# Design review: a minibinder for a Bacillales Vgr OB-fold protein

The target was a Gp5/Type VI secretion system Vgr protein OB-fold domain-containing protein from Bacillales.

Target sequence: MYNPSMNWIEQIKFIVREMLNAKSFVLEGLVTSVDPKPPCKVKVMLQPYEIETGWLRLATPCHGGSVSLVLPPPEEGMPVKVIFDLGDIKHGTVIGNVPNDKTVPPDIPSGSAGFVHQSGSSLLIGPDGTVTIKGKAVKIQGPTTIQGPDHSQSW

Starting minibinder: SEFEREKQQAFNNAVSNLKFYVTKLLLQFYLSQQKIAKKYSSPDEVEREIRKARRRMRRRAEERLERALAEFRRKMREIMRRERRERRRRGRR

Structure prediction before any mutation:
């Protein structure tokens, strides 16, 4: 005769054991503090546990001696994802943020790529390959050549 | 059936509560690694203290698991006892 409660007891034990053996985990939270001085750091209130972290590093797609991508840190109140490594003494790392109702993604044509700033400025590559640079002012510094099929000009 | 829904709800509640508590323990342990690294200067001391903290975390998780299982067993026994009484009543009619 089988006992359904025994089967469920073993499932509960298995779930807890698997959690305790996990090498890392990802949690979500809301940014509570921002240190904007490079390298930028943030504190995060982890949800739903209501545990505030210490200062966490921000992951970036590229940072090295030759090339760096420089982006502002997430603002207070923005939702972020944080990775914690269990076998390591280092802090958790913020690996990105997730748009929410207050941070609606920009309304741009499907297949576009680029950057959109809250000021209205943008650098976009549209689905047809058109590159558009839009801003209150556009400054180009350094020797410049603009070359089209019918005209070429240098400065 | 109503009894099957009650059994499922008891299981879901036990799992949900354990996941919350165990995740909180894991977080507290992970964050404590920072404090240990700042407090001790020797890598050997840091490693030893982290091992101690991990053992404490696991012990607390096991203790909570045992309490949760005891409560789950109690709830299941109550539901199954009511279910058996209902089957006997129907069988005698």

The binder's first helix ran along the target helix bearing Trp8, Ile12 and Val16, crossed a hydrophobic strand patch around target Phe25 and Phe84, and reached the loop holding target Ile89. Its second helix also flanked the target helix.

All structures and effects on binding here were computed, and none was measured. Each design was built on the running best and compared with it. Residues belong to the binder unless labelled as the target's.

## The strand patch and the target helix

The first design was p.Lys19Ser + p.Leu27Ala + p.Leu69Gly. Lys19 had touched target Ile15 and Met19; Leu27, target Phe25, Leu27, Leu46, Tyr49, Ile51 and Phe84; and Leu69, target Ile9, Ile12 and Lys13. The set was predicted to be tolerated, leaving the running best unchanged. Ser19 kept target Met19, while Ala27 and Gly69 only grazed the surface. New contacts from Lys24, Gln28 and Leu31 may have compensated.

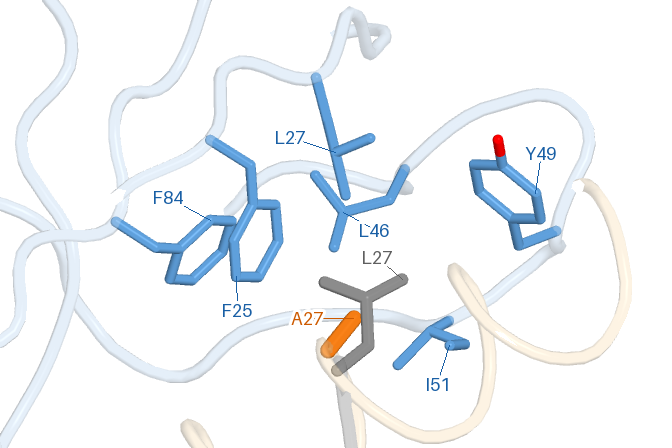
The change p.Leu27Ala beside target Phe25, Leu46 and Tyr49, with the old side chain gray, the new one orange and target residues blue. Dashes in these pictures mark polar contacts in a single prediction; the description keeps to bonds found in a majority of the models.

In p.Phe11Met + p.Leu27Arg + p.Ala37Met, Phe11 had rested against target Trp8, Gln11 and Ile12, Leu27 had covered the strand patch, and Ala37 had lacked a steady partner. Predicted binding diminished sharply. No reliable pose emerged, but burying a charge among hydrophobic residues or losing the ring at 11 could have been responsible.

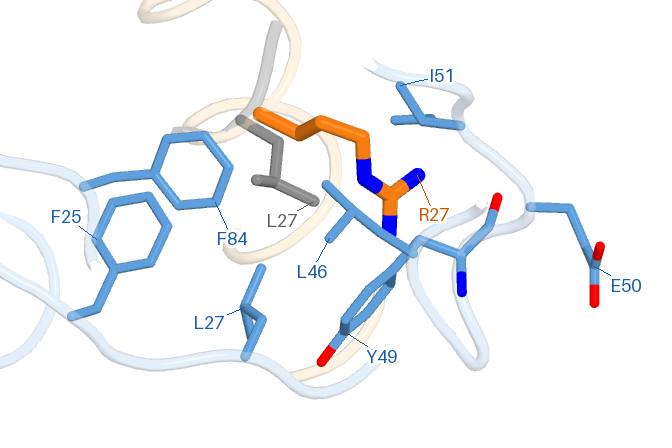
The change p.Leu27Arg, laid onto the earlier design's pose, near target Phe25, Tyr49 and Ile51.

Next came p.Ile50Phe + p.Arg73Gln. Ile50 had touched target Ile89, and Arg73 had met target Ile9 close to the like charge of target Lys13. The design ranked about level. Both replacements kept their hydrophobic partners, and removing the repulsion brought no evident gain.

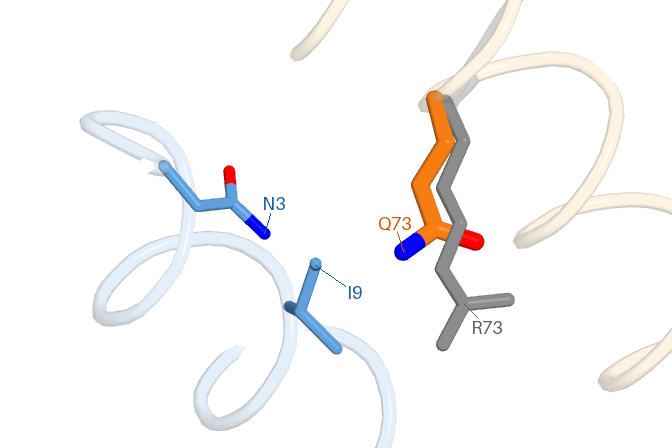
The change p.Arg73Gln near target Asn3 and Ile9.

Before p.Val22Ile + p.Arg58Ala, Val22 had contacted target Val16, Met19 and Leu20, while Arg58 had hydrogen-bonded to target Asn21 and the target Leu20 backbone. Predicted binding held steady. Ile22 kept the same neighbours and Ala58 lost contact, suggesting that those bonds were dispensable.

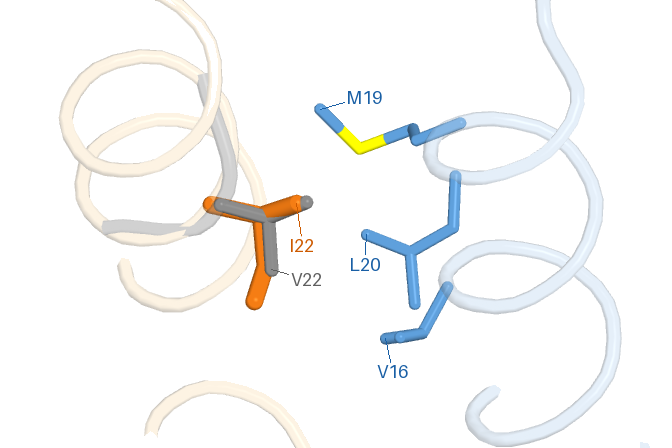
The change p.Val22Ile beside target Val16, Met19 and Leu20.

The design p.Phe11Asn + p.Leu18Ile + p.Leu26Pro replaced residues touching target Trp8, Gln11 and Ile12 (Phe11), target Val16 (Leu18) and target Phe25 (Leu26). It was a far poorer predicted binder, whose placement was uncertain. Proline may have disrupted the first helix, and asparagine offered little hydrophobic surface.

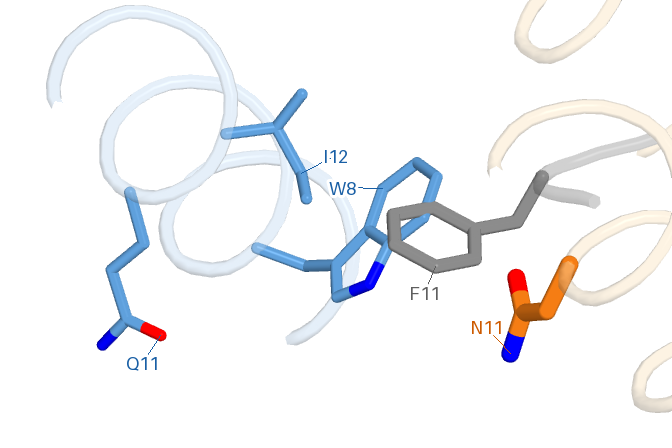
The change p.Phe11Asn near target Trp8, Gln11 and Ile12.

With p.Lys7Arg + p.Arg73Pro, the residues replaced had touched target Trp8 and Ile9, respectively. The pair was predicted to be tolerated. Arg7 still met target Trp8, while Pro73 lost contact, so position 73 appeared to contribute little.

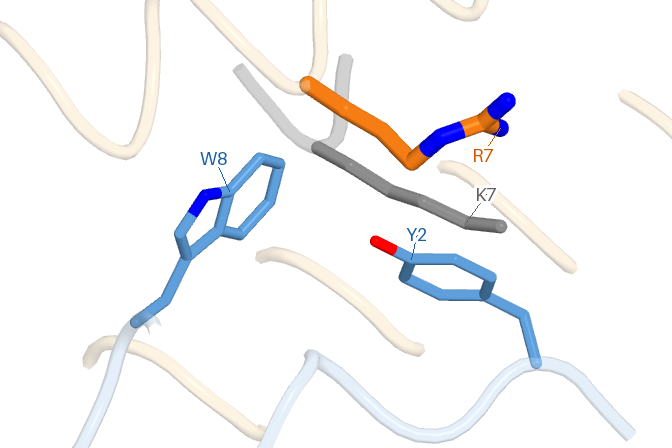
The change p.Lys7Arg near target Tyr2 and Trp8.

The design p.Leu18Tyr + p.Lys19Arg + p.Leu26Thr altered contacts with target Val16 (Leu18), target Ile15 and Met19 (Lys19), and target Phe25 (Leu26). It ranked lower. Tyr18 and Thr26 kept their partners, but Arg19 lost target Ile15, and Arg58 lost its bond to target Asn21. Tyrosine's bulk or threonine's polarity may have fitted less well than leucine.

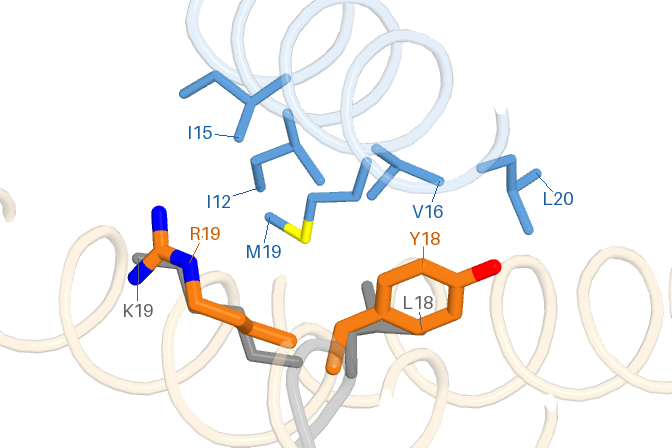
The changes p.Leu18Tyr + p.Lys19Arg near target Ile15, Val16 and Met19.

In p.Phe11His + p.Gln33Glu, Phe11 had lain against target Trp8, Gln11 and Ile12, and Gln33 against target Ile89. The rank barely moved. His11 kept all those partners and hydrogen-bonded to target Gln11, while Glu33 only brushed target Gly87. A flat aromatic ring at 11 seemed sufficient, even a polar one.

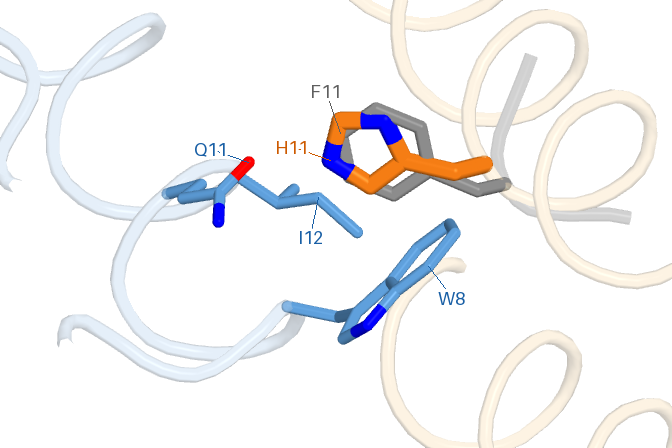
The change p.Phe11His beside target Trp8, Gln11 and Ile12.

The pair p.Val22Ile + p.Phe29Tyr changed a residue touching target Val16, Met19 and Leu20, and another with no steady contact. It was a comparable predicted binder. Ile22 retained its neighbours and Tyr29 found none, so these conservative changes apparently added little.

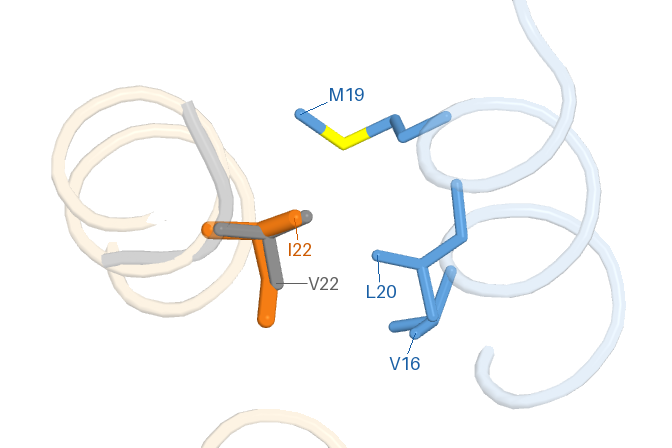
The change p.Val22Ile against target Val16, Met19 and Leu20.

In p.Ser16Ala + p.Leu27Ile, Ser16 had lacked a steady partner, whereas Leu27 had spanned the strand patch. The pair was predicted to boost binding and became the running best. Ile27 kept target Leu27, Leu46, Tyr49 and Ile51 but left target Phe25 and Phe84, and Lys24 gained target Tyr49. Ala16 stayed off the interface. It may have stabilized the helix, or isoleucine may have fitted better; the two effects were not separated.

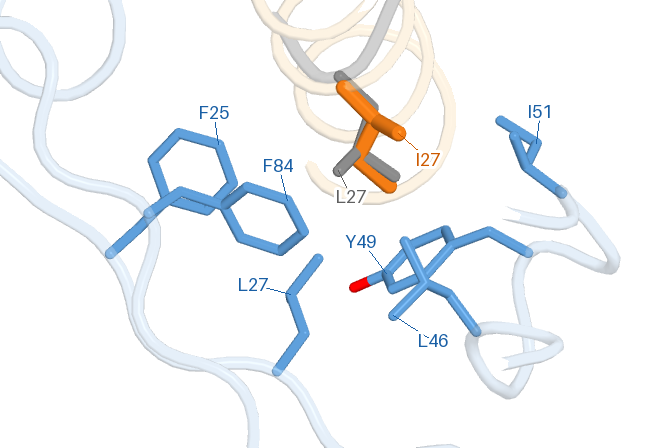
The change p.Leu27Ile among target Leu27, Leu46, Tyr49 and Ile51.

## The Ile89 loop and the Trp8 end

The design p.Tyr30His + p.Gln33Ala + p.Ala37Gln faced the target loop. Tyr30 had touched target Phe84, Asp85, Leu86, His91 and Gly92, bonding to the target His91 backbone. Gln33 had met target Ile89, which Ala37 had only skimmed. This design ranked higher and was carried forward. His30 touched target Phe84 and bonded to the target Ile89 backbone, Ala33 met target Ile89 and Lys90, and Gln37 reached target Lys90. Gln34 gained a bond to the target Trp55 backbone. Smaller side chains at 30 and 33 may have let the loop settle closer.

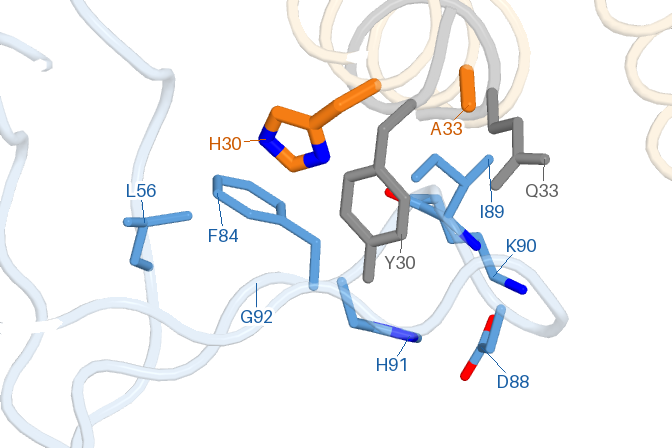
The changes p.Tyr30His + p.Gln33Ala near target Phe84, Ile89 and Lys90.

Before p.Phe72Val + p.Arg73Gln, Phe72 had covered target Trp8, Ile9 and Ile12, and Arg73 had touched target Ile9. Predicted binding was essentially unchanged. Both replacements contacted only target Trp8, suggesting that this end of the second helix could spare some packing.

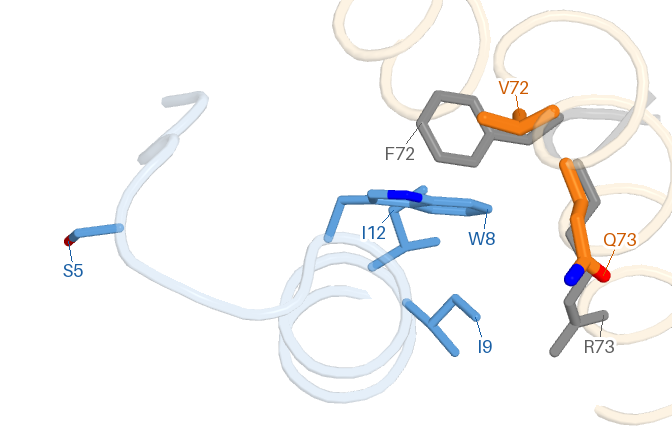
The changes p.Phe72Val + p.Arg73Gln near target Trp8, Ile9 and Ile12.

The design p.Phe29Leu + p.His30Tyr + p.Ala33Gln replaced three residues that had all touched target Ile89, with His30 also meeting target Phe84 and Ala33 target Lys90. It was predicted to be damaging. Leu29 and Gln33 lost contact, and Tyr30 shifted to target His91 and Gly92 while keeping target Phe84. The lost hold on target Ile89 was a plausible cause.

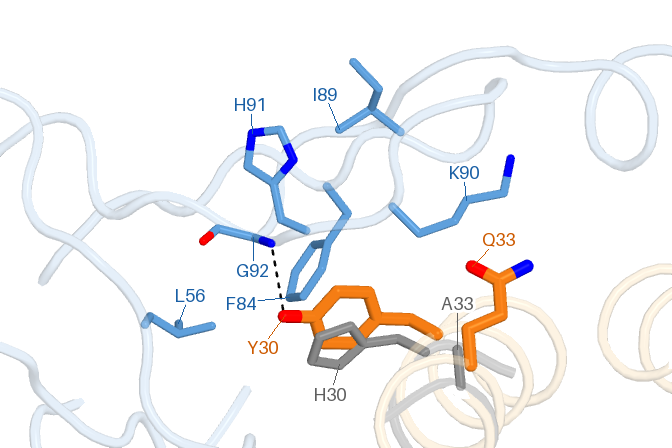
The changes p.His30Tyr + p.Ala33Gln near target Phe84, Ile89 and His91.

In p.Lys7Trp + p.Gln34Ile + p.Arg73Phe, Lys7 had touched target Trp8, Gln34 had bonded to the backbone of target Trp55 and Lys90, and Arg73 had met target Ile9. The result was a poorer predicted binder. Trp7 kept its partner and Phe73 scarcely reached target Trp8. Ile34 touched target Lys90 and His91 but could not form side-chain hydrogen bonds, and His30 also lost its bond. The loss of this polar anchoring probably contributed.

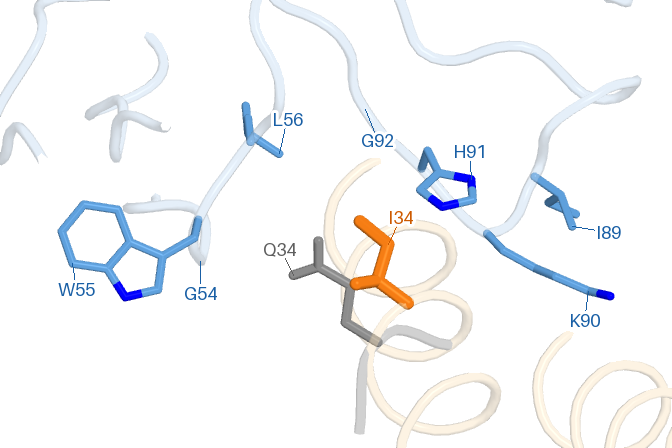
The change p.Gln34Ile near target Trp55, Lys90 and His91.

The pair p.Phe11Leu + p.Leu69Phe exchanged residues on either side of target Ile12. Phe11 had also touched target Trp8 and Gln11, and Leu69 target Ile9 and Lys13. The design ranked far lower. Leu11 lost target Gln11, while Phe69 kept the same partners, a small shift for so large a drop. Every non-aromatic replacement at 11 had accompanied a steep fall, implicating the ring, although crowding at 69 remained possible.

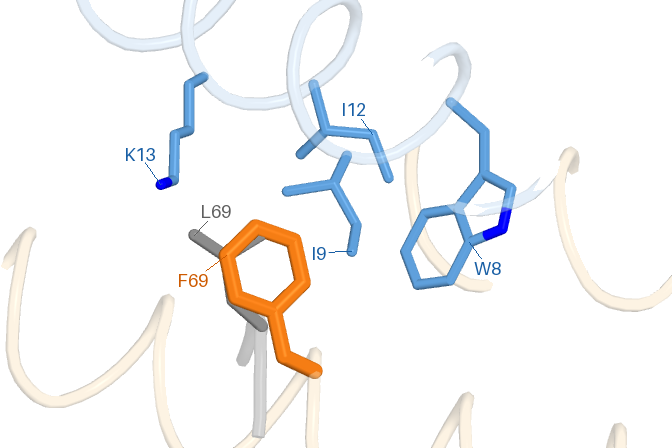
The change p.Leu69Phe beside target Ile9, Ile12 and Lys13.

Before p.His30Tyr + p.Gln37Ala, His30 had touched target Phe84 and bonded to target Ile89, and Gln37 had met target Lys90. This partial reversal was predicted to be tolerated. Tyr30 contacted target Phe25, Phe84 and Ile89 without the bond, and Ala37 still reached target Lys90. By inference, Ala33 mattered most among the earlier loop changes.

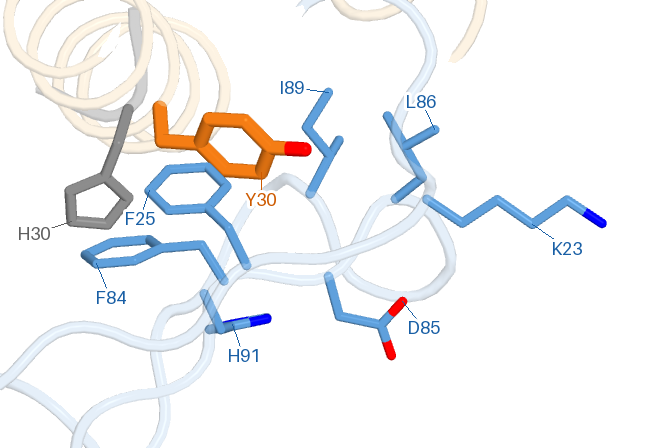
The change p.His30Tyr near target Phe25, Phe84 and Ile89.

## The edges of the interface

In p.Lys7Met + p.Phe20Ile, Lys7 had touched target Trp8, and Phe20 target Pro48 and Tyr49. The design ranked alongside the running best. Met7 kept target Trp8 and Ile20 kept only target Tyr49, so neither the charge nor the ring seemed essential.

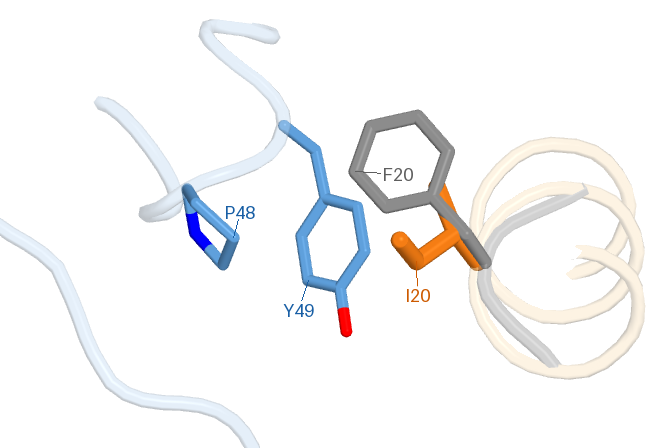
The change p.Phe20Ile near target Pro48 and Tyr49.

The pair p.Ala33Phe + p.Gln37Trp replaced residues that had both touched target Lys90, with Ala33 also meeting target Ile89. It was predicted to diminish binding. Both rings contacted those two target residues, but Phe29 and His30 lost target Ile89, including the backbone bond. The added bulk probably displaced the loop.

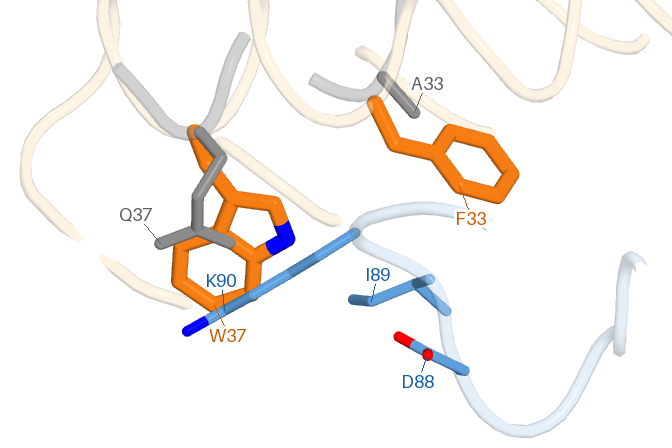
The changes p.Ala33Phe + p.Gln37Trp near target Asp88, Ile89 and Lys90.

## What the target wants from a binder

The best design carried p.Ser16Ala + p.Leu27Ile + p.Tyr30His + p.Gln33Ala + p.Ala37Gln. It ranked far above the start, with a confidently predicted interface.

Final sequence: SEFEREKQQAFNNAVANLKFYVTKLLIQFHLSAQKIQKKYSSPDEVEREIRKARRRMRRRAEERLERALAEFRRKMREIMRRERRERRRRGRR

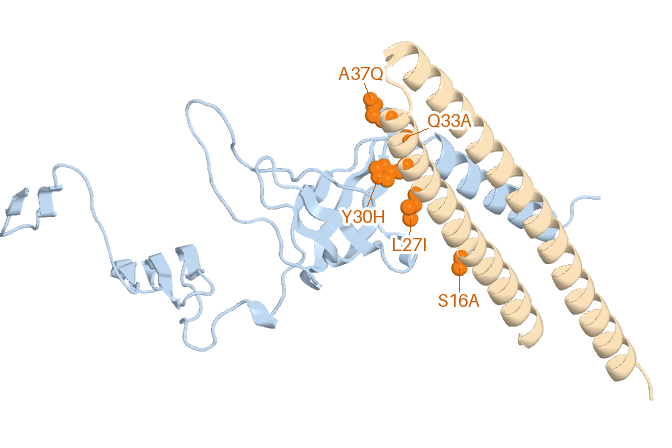
The whole final complex, with the target pale blue, the binder pale orange and side chains that differ from the start as orange spheres.

Because changes came in groups, preferences at single positions remained inferences. Along the target helix, the predictions favored an aromatic ring at 11, against target Trp8, Gln11 and Ile12, and retaining leucine at 18. On the strand patch, they favored leucine at 26 and an uncharged aliphatic residue at 27, with isoleucine there and alanine at 16 in the best design.

At the target Ile89 loop, they favored Phe29, histidine or tyrosine at 30, a small residue at 33 and a hydrogen-bonding glutamine at 34. Positions 20, 22, 58, 72 and 73 were more forgiving. The predictions argued against a non-aromatic residue at 11, proline at 26, arginine at 27, extra bulk at 69, and large rings at 33 and 37.